Mutations in a minibinder against a pyridoxamine 5'-phosphate oxidase family protein

The target was a pyridoxamine 5'-phosphate oxidase family protein from the Terrabacteria group, and the binder was a 75-residue helical minibinder.

Target sequence: MHEQNLDIYGHESIPWSRAVKQLETQVQEQGRTCWLATVGPDGSPHIAAVGAVWVDDRFYFTSGPRMRKSRNLAANPRCAVSVSLADIDVVVEGTAKKVSDMKTLERVVKVYVSLGWPAEAADGAITAPFSAPSAGRGPWDLYALTATTAVGVATKEPHGATRWHFDR

Starting binder sequence: SKELKEKLIKLQRRYGMFKKRLFIMRMDYAQADEGDKIDKELKKELKKDIAELEVLKEKAKKKLEDYKRKYPGVN

A model of the two together, with the target as the first chain:
Amino acid sequence: MHEQNLDIYGHESIPWSRAVKQLETQVQEQGRTCWLATVGPDGSPHIAAVGAVWVDDRFYFTSGPRMRKSRNLAANPRCAVSVSLADIDVVVEGTAKKVSDMKTLERVVKVYVSLGWPAEAADGAITAPFSAPSAGRGPWDLYALTATTAVGVATKEPHGATRWHFDR
Amino acid sequence: SKELKEKLIKLQRRYGMFKKRLFIMRMDYAQADEGDKIDKELKKELKKDIAELEVLKEKAKKKLEDYKRKYPGVN
């Protein structure tokens, strides 16, 4: 990883660890929305909300297989996720791919459960055992976003703005 | 106690998570196209899922409120 200081006011680069600390704990807080940008068939942008978590230096998020965001990712894995955190705004850009590995699914499900979602990993997907799951809610695919670039802008002291480039 | 506070946090997280998922589902519903047959079927399914999640959210809210009444000093 290397970083580029984007600040024009003499502030130092923001360490990536400052963004990671808040990403790990805050992305599912009430009032925070993770916005996913995907690319449509004609190159048009699509922005949708996702239930994301940050685990082991990756964004993970769920999506139903018939949602536009899922159809877009199947055709073009390039995407970005944006979230405003307590003292830093973060954008992560890269590619997202479906996770089918049960070990990874189970690890990420434990994080969702710790955050209050009664999720389970089953058959290469995530389910939420509602009292009536047959009411039309199918299993959720889990996507892993592998970041190539991120940008952070501090909204509280210490101020600054930084771009991070990941060797991926 | 520590155990009472831990349960409060779990109840708060459950209620908050259902609220967040409801917001996501309502956004998905609003963004489904109405001019395609597949999107119309998807909208019908999302509407049913939203209604079910509303019930679960209200149950989680009631559990949280009842717990706070039972242990008013836990905050």
């Amino acid at each position: 990883m290397h970083e580029q200081n984007l600040d024009i006011y003499g502030h130092e680069s923001i360490p990536w660890s400052r963004a990671v600390k808040q990403l790990e704990t805050q992305v599912q807080e009430q009032g925070r929305t993770c916005w996913l940008a995907t690319v449509g068939p004609d190159g048009s942008p699509h922005i949708a909300a996702v239930g994301a978590v940050w685990v082991d230096d990756r964004f993970y998020f769920t999506s139903g297989p018939r949602m536009r965001k899922s159809r877009n990712l199947a055709a073009n894995p390039r995407c970005a996720v944006s979230v405003s955190l307590a003292d830093i705004d973060v954008v992560v850009e890269g590619t997202a791919k479906k996770v089918s590995d049960m070990k990874t699914l189970e690890r990420v499900v434990k994080v969702y459960v710790s955050l209050g979602w009664p999720a389970e990993a089953a058959d290469g997907a995530i389910t939420a055992p509602f009292s009536a799951p047959s009411a039309g809610r199918g299993p959720w695919d889990l996507y892993a976003l592998t970041a190539t670039t991120a940008v952070g802008v501090a909204t509280k002291e210490p101020h600054g703005a930084t771009r991070w480039h990941f060797d991926r | 106690s520590k155990e009472l506070k831990e349960k409060l946090i779990k109840l708060q997280r459950r209620y908050g998570m259902f609220k967040k998922r409801l917001f996501i589902m309502r956004m998905d519903y609003a963004q489904a196209d109405e001019g395609d047959k597949i999107d119309k079927e998807l909208k019908k399914e999302l509407k049913k899922d939203i209604a079910e999640l509303e019930v679960l959210k209200e149950k989680a809210k009631k559990k949280l409120e009842d717990y706070k009444r039972k242990y008013p000093g836990v905050n």

The site on the target consisted largely of loops, including those around Gln30, Trp117 and Phe130. It also took in strand residues such as Trp35 and Ala49, and a basic patch of Arg66, Arg68, Lys69 and Arg71. All structures were predicted, and every outcome was computed from their interfaces rather than measured. Each step mutated the binder and was compared with the working design, the best obtained up to that point.

Step 1. Asp28→Glu, in helix 1, gave a predicted gain and was carried forward. Like the aspartate, the longer glutamate lay against target Met67 and formed a salt bridge with Lys69. The differences arose nearby: binder Asp36 and Ile38 reached target Arg71, and binder Asp39 replaced Asp33 as the partner of target Arg68. The extra length may have let the binder settle better against the basic patch.

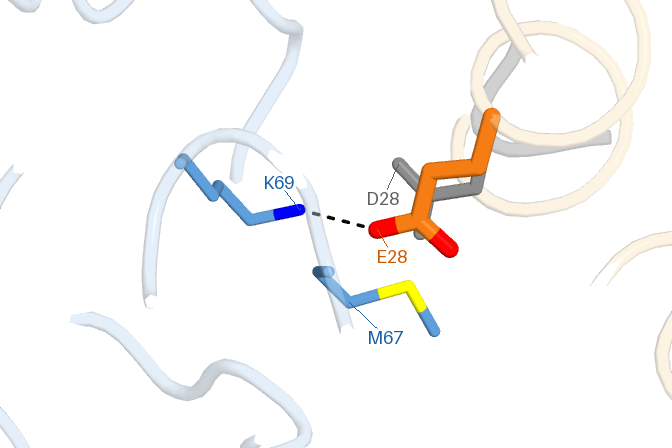
Asp28→Glu beside target Met67 and Lys69, with the old side chain in gray, the new one in orange and target residues in blue. Only one of the repeated predictions is pictured each time, with dashes for its possible hydrogen bonds; some don't hold up in repeat predictions, and the text doesn't count them.

Step 2. Arg13→Lys, in helix 1, left predicted binding about the same and was not kept. Either side chain hydrogen-bonded to the backbone of target Ser114 and rested on Leu115, suggesting that a long, positively charged residue was sufficient.

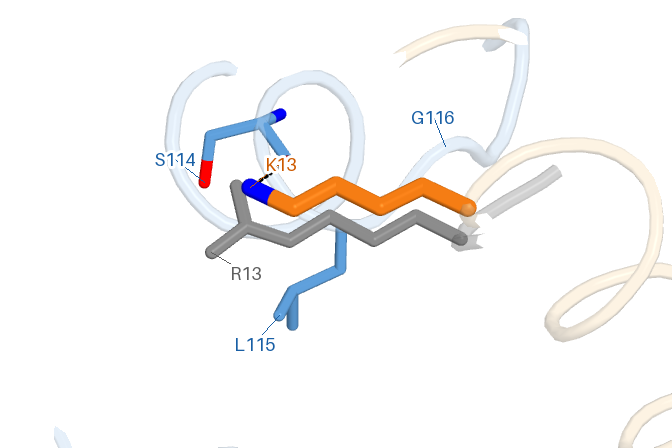
Arg13→Lys with target Ser114, Leu115 and Gly116.

Step 3. Gln31→Tyr, in helix 1, produced a predicted loss and was dropped. The glutamine had hydrogen-bonded to the backbone of target Ile47, whereas the tyrosine leaned on His46. Ring packing apparently did not compensate for an amide suited to an exposed strand backbone.

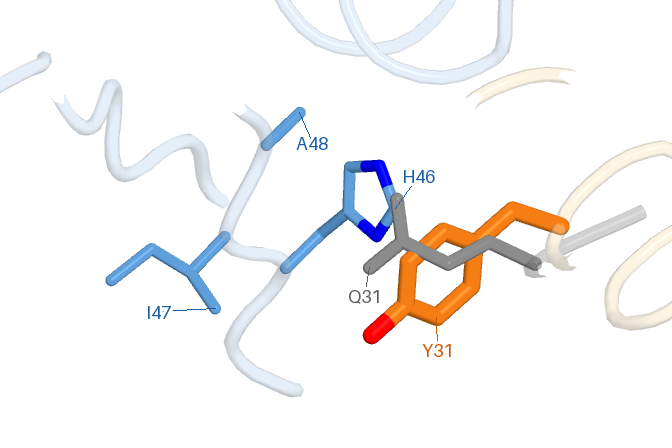
Gln31→Tyr with target His46, Ile47 and Ala48.

Step 4. Met27→Leu in helix 1 and Leu42→Ile in helix 2 together made no appreciable predicted difference, so the working design stood. Position 27 still met target Trp35, and position 42 still lay against target Arg66 and Met67. Both places seemed to tolerate hydrophobic side chains of similar size.

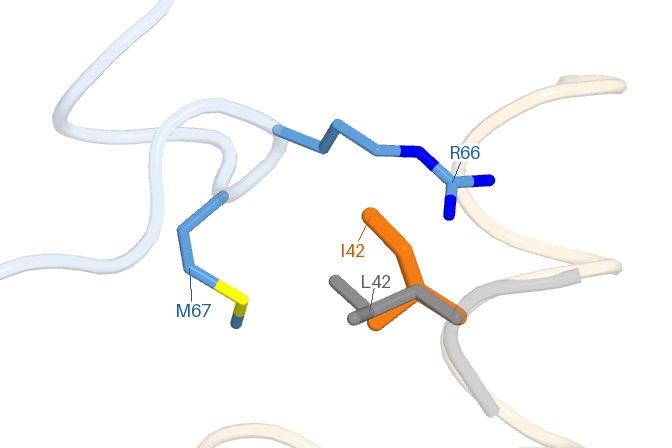
Leu42→Ile with target Arg66 and Met67.

Step 5. A predicted loss followed Asp36→Glu, in the loop between the helices, combined with Asp49→Glu in helix 2, and neither was kept. Position 36 gave up its salt bridge to target Arg71, while position 49 moved from target Arg137 to Gly136. Binder Asp39 also lost its pairing with target Arg68 and Arg71. New salt bridges from binder Glu34 and Glu52 apparently did not offset this disturbance.

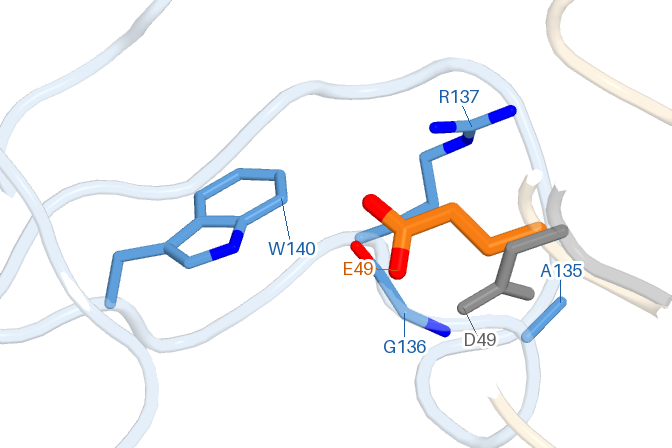
Asp49→Glu with target Ala135, Gly136, Arg137 and Trp140.

Step 6. Met17→Arg in helix 1 with Asp36→Tyr in the loop was set aside after a predicted loss. The arginine stayed against target Gly116 and Trp117 but lacked the methionine's contact with Leu115. The uncharged tyrosine could not replace the salt bridge to target Arg71, and the binder shifted on the site. Either a charge in a largely nonpolar spot or the missing acid could have been responsible.

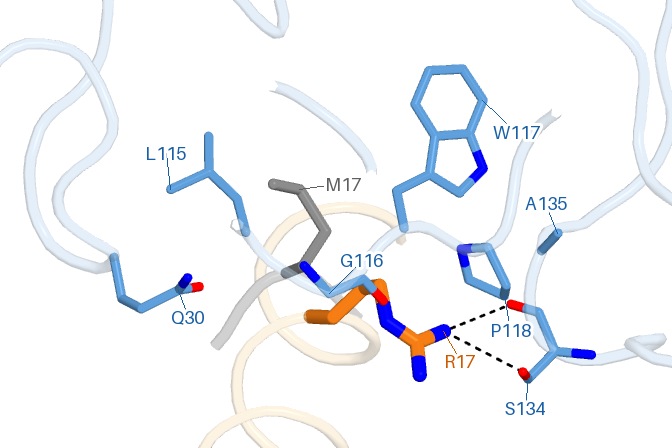
Met17→Arg with target residues including Leu115, Gly116, Trp117 and Pro118.

Step 7. Ile24→Leu in helix 1, paired with Asp36→Glu, also registered a predicted loss and was discarded. Leucine covered target Ala49 and Val50 as isoleucine had, but Glu36 again found no stable partner. Binder Lys20 also lost its hydrogen bond to the backbone of target Glu29. Replacement of Asp36 was common to steps 5 to 7, although it was never tested alone.

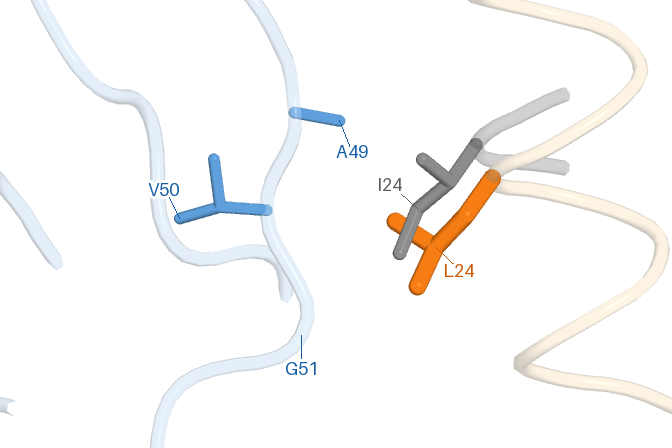
Ile24→Leu with target Ala49, Val50 and Gly51.

Step 8. Arg21→His and Phe23→Arg, both in helix 1, yielded a predicted gain and entered the working design. The smaller histidine kept contact with target Trp117 but not Trp140. Phe23 had packed against target Thr33, Trp35 and Ala49, whereas Arg23 hydrogen-bonded to Thr33 and the Gln30 backbone. The binder shifted, bringing its Met17 to target Phe130 and its Met25 to target Ala132. This repositioning may have mattered, but neither mutation could be credited separately.

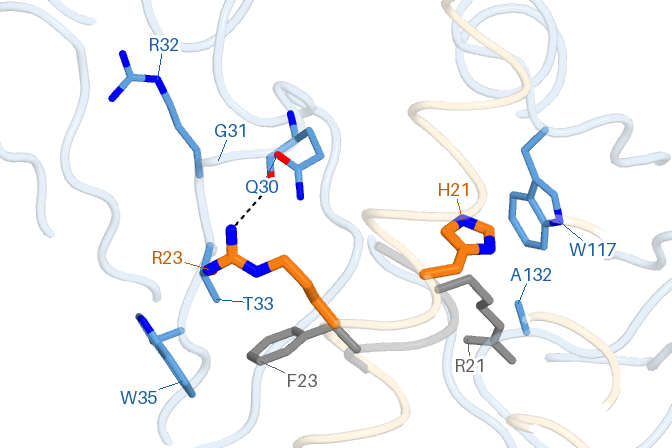
Phe23→Arg and Arg21→His with target residues including Gln30, Thr33, Trp35 and Trp117.

Step 9. Asp39→Glu and Asp49→Asn, both in helix 2, were adopted with a predicted gain. Glu39 retained the salt bridges to target Arg68 and Arg71 and added packing against Arg68. Asn49 kept the hydrogen bond to target Ser131 and added one to the Gly136 backbone, plausibly because an amide can donate as well as accept. Binder Glu28 also reached target Pro133 and the Ser134 backbone. The Asp36 salt bridge to target Arg71 disappeared, so it was evidently dispensable in this setting.

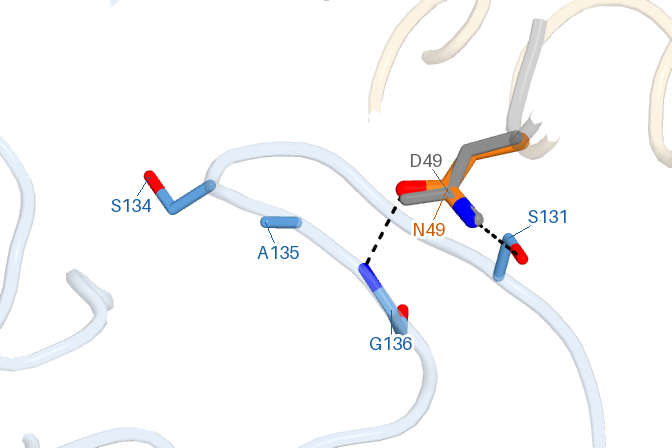
Asp49→Asn with target Ser131, Ser134, Ala135 and Gly136.

Step 10. Lys19→Glu, in helix 1, was essentially neutral in the prediction and was not retained. The glutamate preserved the packing against target Gln30 and added a hydrogen bond to it. With this uncharged partner, the sign of the charge seemed to matter little.

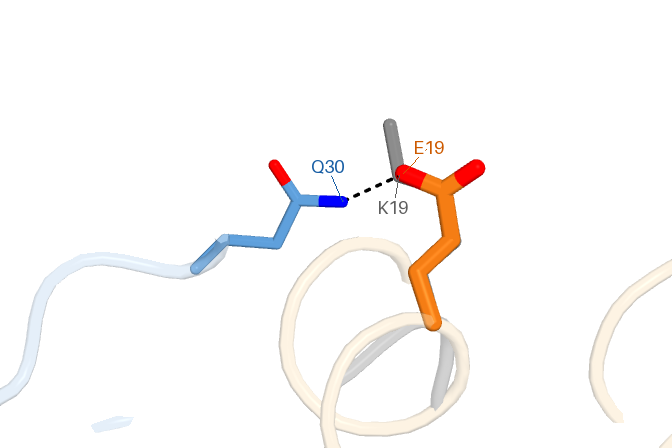
Lys19→Glu with target Gln30.

Step 11. Arg14→Glu in helix 1 with Glu52→Ser in helix 2 brought a large predicted loss and was rejected. Arg14 had hydrogen-bonded to the backbone of target Gly116 and lain against Pro118, and Glu52 had hydrogen-bonded to target Ser131. Neither replacement held a lasting contact. Glutamate cannot donate to a backbone carbonyl as arginine can, and serine was probably too short.

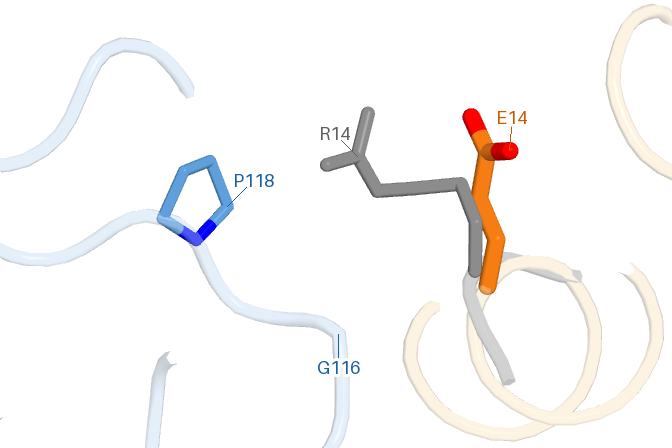
Arg14→Glu with target Gly116 and Pro118.

Step 12. The predicted loss was large for Arg14→Met with Glu28→Arg, both in helix 1, and the working design was unchanged. Methionine only grazed target Gly116, without the backbone hydrogen bond. Arg28 merely brushed target Met67 and Ser134, forfeiting the Lys69 salt bridge and the hydrogen bonds to Ser134. A positive charge beside the basic patch was probably unfavorable, though its cost was not isolated.

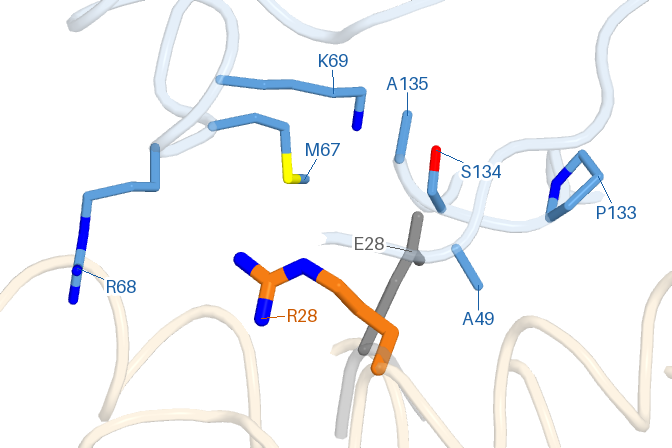
Glu28→Arg with target residues including Met67, Lys69, Pro133 and Ser134.

Step 13. His21→Phe in helix 1 with Glu39→Asp in helix 2 led to a large predicted loss, and both were abandoned. Phenylalanine kept the contacts with target Trp117 and Pro133 and added Ala132. Aspartate kept the salt bridges but no longer packed against target Arg68. Binder Glu28 lost its hold on target Pro133 and the Ser134 backbone. These modest changes did not readily explain the size of the loss.

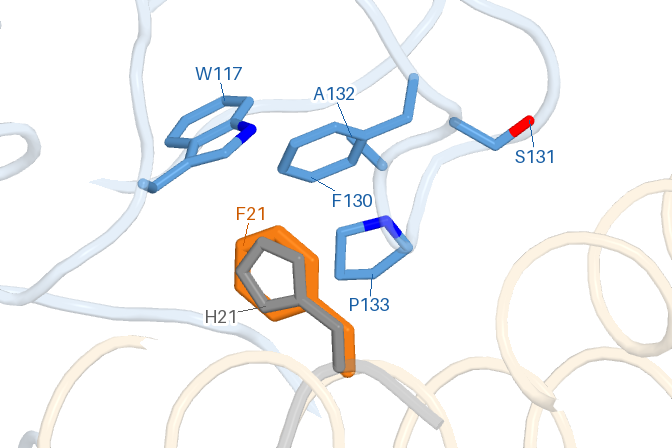
His21→Phe with target Trp117, Phe130, Ser131, Ala132 and Pro133.

Step 14. Glu39→Gln and Glu45→Arg, both in helix 2, were rejected after a large predicted loss. Neutral Gln39 lost the salt bridges to target Arg68 and Arg71 and made only glancing contact. Glu45 had paired with target Arg66, whereas Arg45 placed a like charge beside it. Contact between Arg45 and target Ala135 apparently could not make up for the poorer charge match.

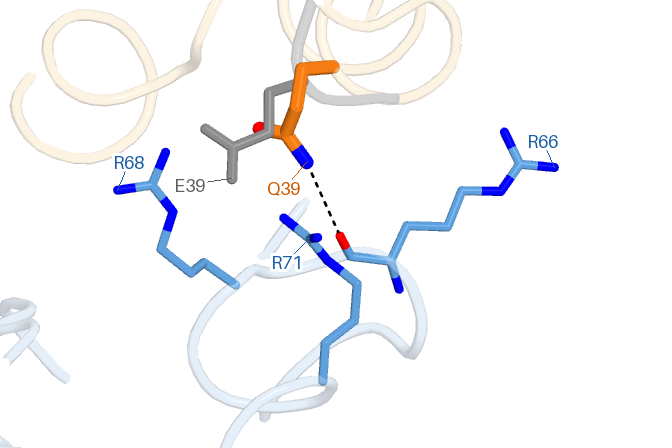
Glu39→Gln with target Arg66, Arg68 and Arg71.

Step 15. Reverting Glu28→Asp in helix 1 caused a predicted loss, so the glutamate stayed. The aspartate still touched target Met67 but lost Lys69, Pro133 and Ser134. Aspartate had reached Lys69 in the starting design, so length seemed to matter especially once the binder had shifted. As in step 1, the longer acid was favored.

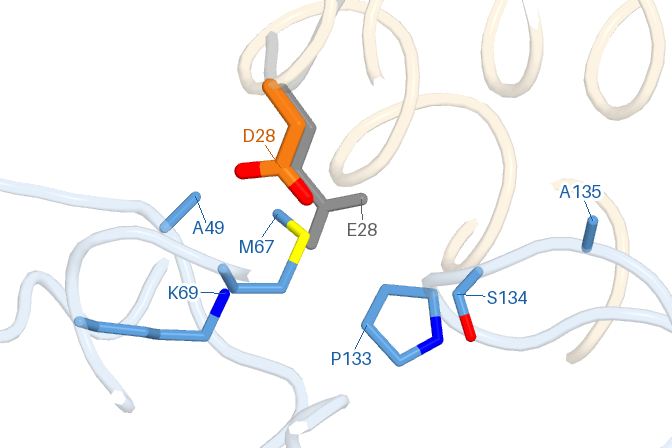
Glu28→Asp with target residues including Met67, Lys69, Pro133 and Ser134.

Step 16. Glu39→Leu with Glu45→Gln, both in helix 2, showed a large predicted loss and was not kept. The salt bridges to target Arg66, Arg68 and Arg71 vanished, leaving Leu39 in faint contact with Arg71 and Gln45 without a steady partner. Unlike step 14, this introduced no repulsion, which suggested that removing the acids was costly in itself.

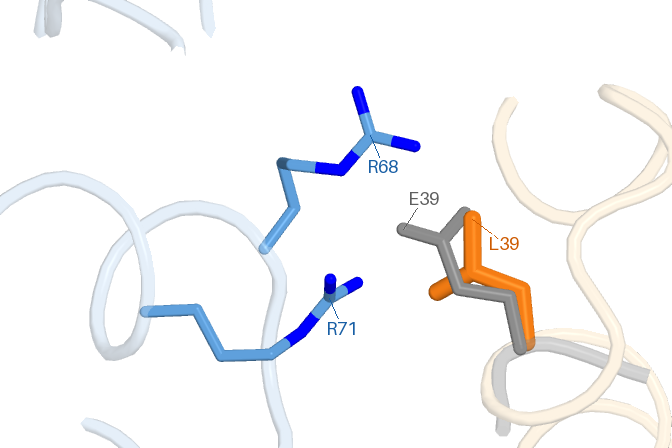
Glu39→Leu with target Arg68 and Arg71.

Step 17. Arg23→Ile, in helix 1, resulted in a predicted loss and was dropped. In the working design the arginine only skimmed the target loop from Gln30 to Thr33, and the isoleucine skimmed Gln30 alone. Such light contacts explained little. The effect may have been indirect, since binder Met25 lost target Ala132, and binder Glu28 lost target Pro133 and the Ser134 backbone.

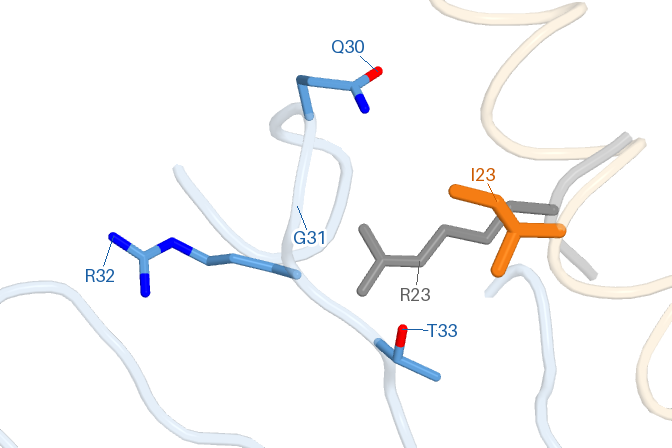
Arg23→Ile with target Gln30, Gly31, Arg32 and Thr33.

The best design overall was that of step 9, carrying Arg21→His, Phe23→Arg, Asp28→Glu, Asp39→Glu and Asp49→Asn. It showed a large predicted gain over the start, and its interface was modelled with confidence.

Final binder sequence: SKELKEKLIKLQRRYGMFKKHLRIMRMEYAQADEGDKIEKELKKELKKNIAELEVLKEKAKKKLEDYKRKYPGVN

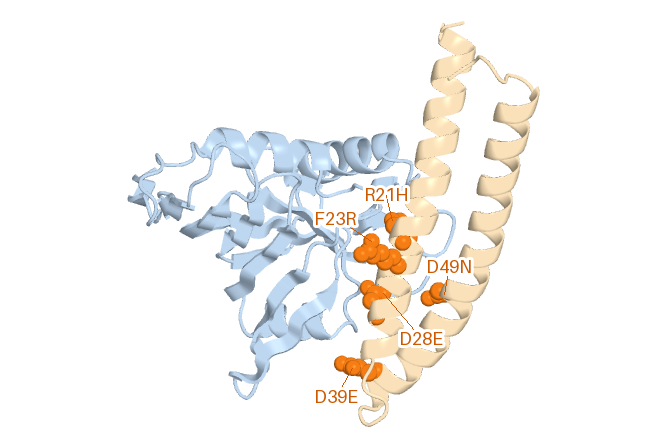
The final complex, with the target in pale blue, the binder in pale orange and side chains that differ from the start as orange spheres.

The predictions favored acids facing the target's basic patch: binder Glu28 at Lys69, Glu39 at Arg68 and Arg71, and Glu45 at Arg66. Glutamate's length was most clearly supported at position 28. They also favored hydrogen-bond donors toward the target backbone, from binder Arg13 or Lys13, Arg14, Lys20, Gln31 and Asn49. Hydrophobic binder residues supplied the packing, with Met17, Phe18, Leu53 and Leu56 around target Phe130, Ile24 and Met27 at target Ala49, and Leu42 at target Met67. His21 and Arg23 were favored as a pair, while position 19 accepted either charge.

The changes to avoid, according to the predictions, were aspartate at binder position 28, tyrosine at 31 and isoleucine at 23. On the less direct evidence of paired mutations, they also included replacing Arg14, putting phenylalanine at 21, and neutralizing or reversing the acids that faced the basic patch.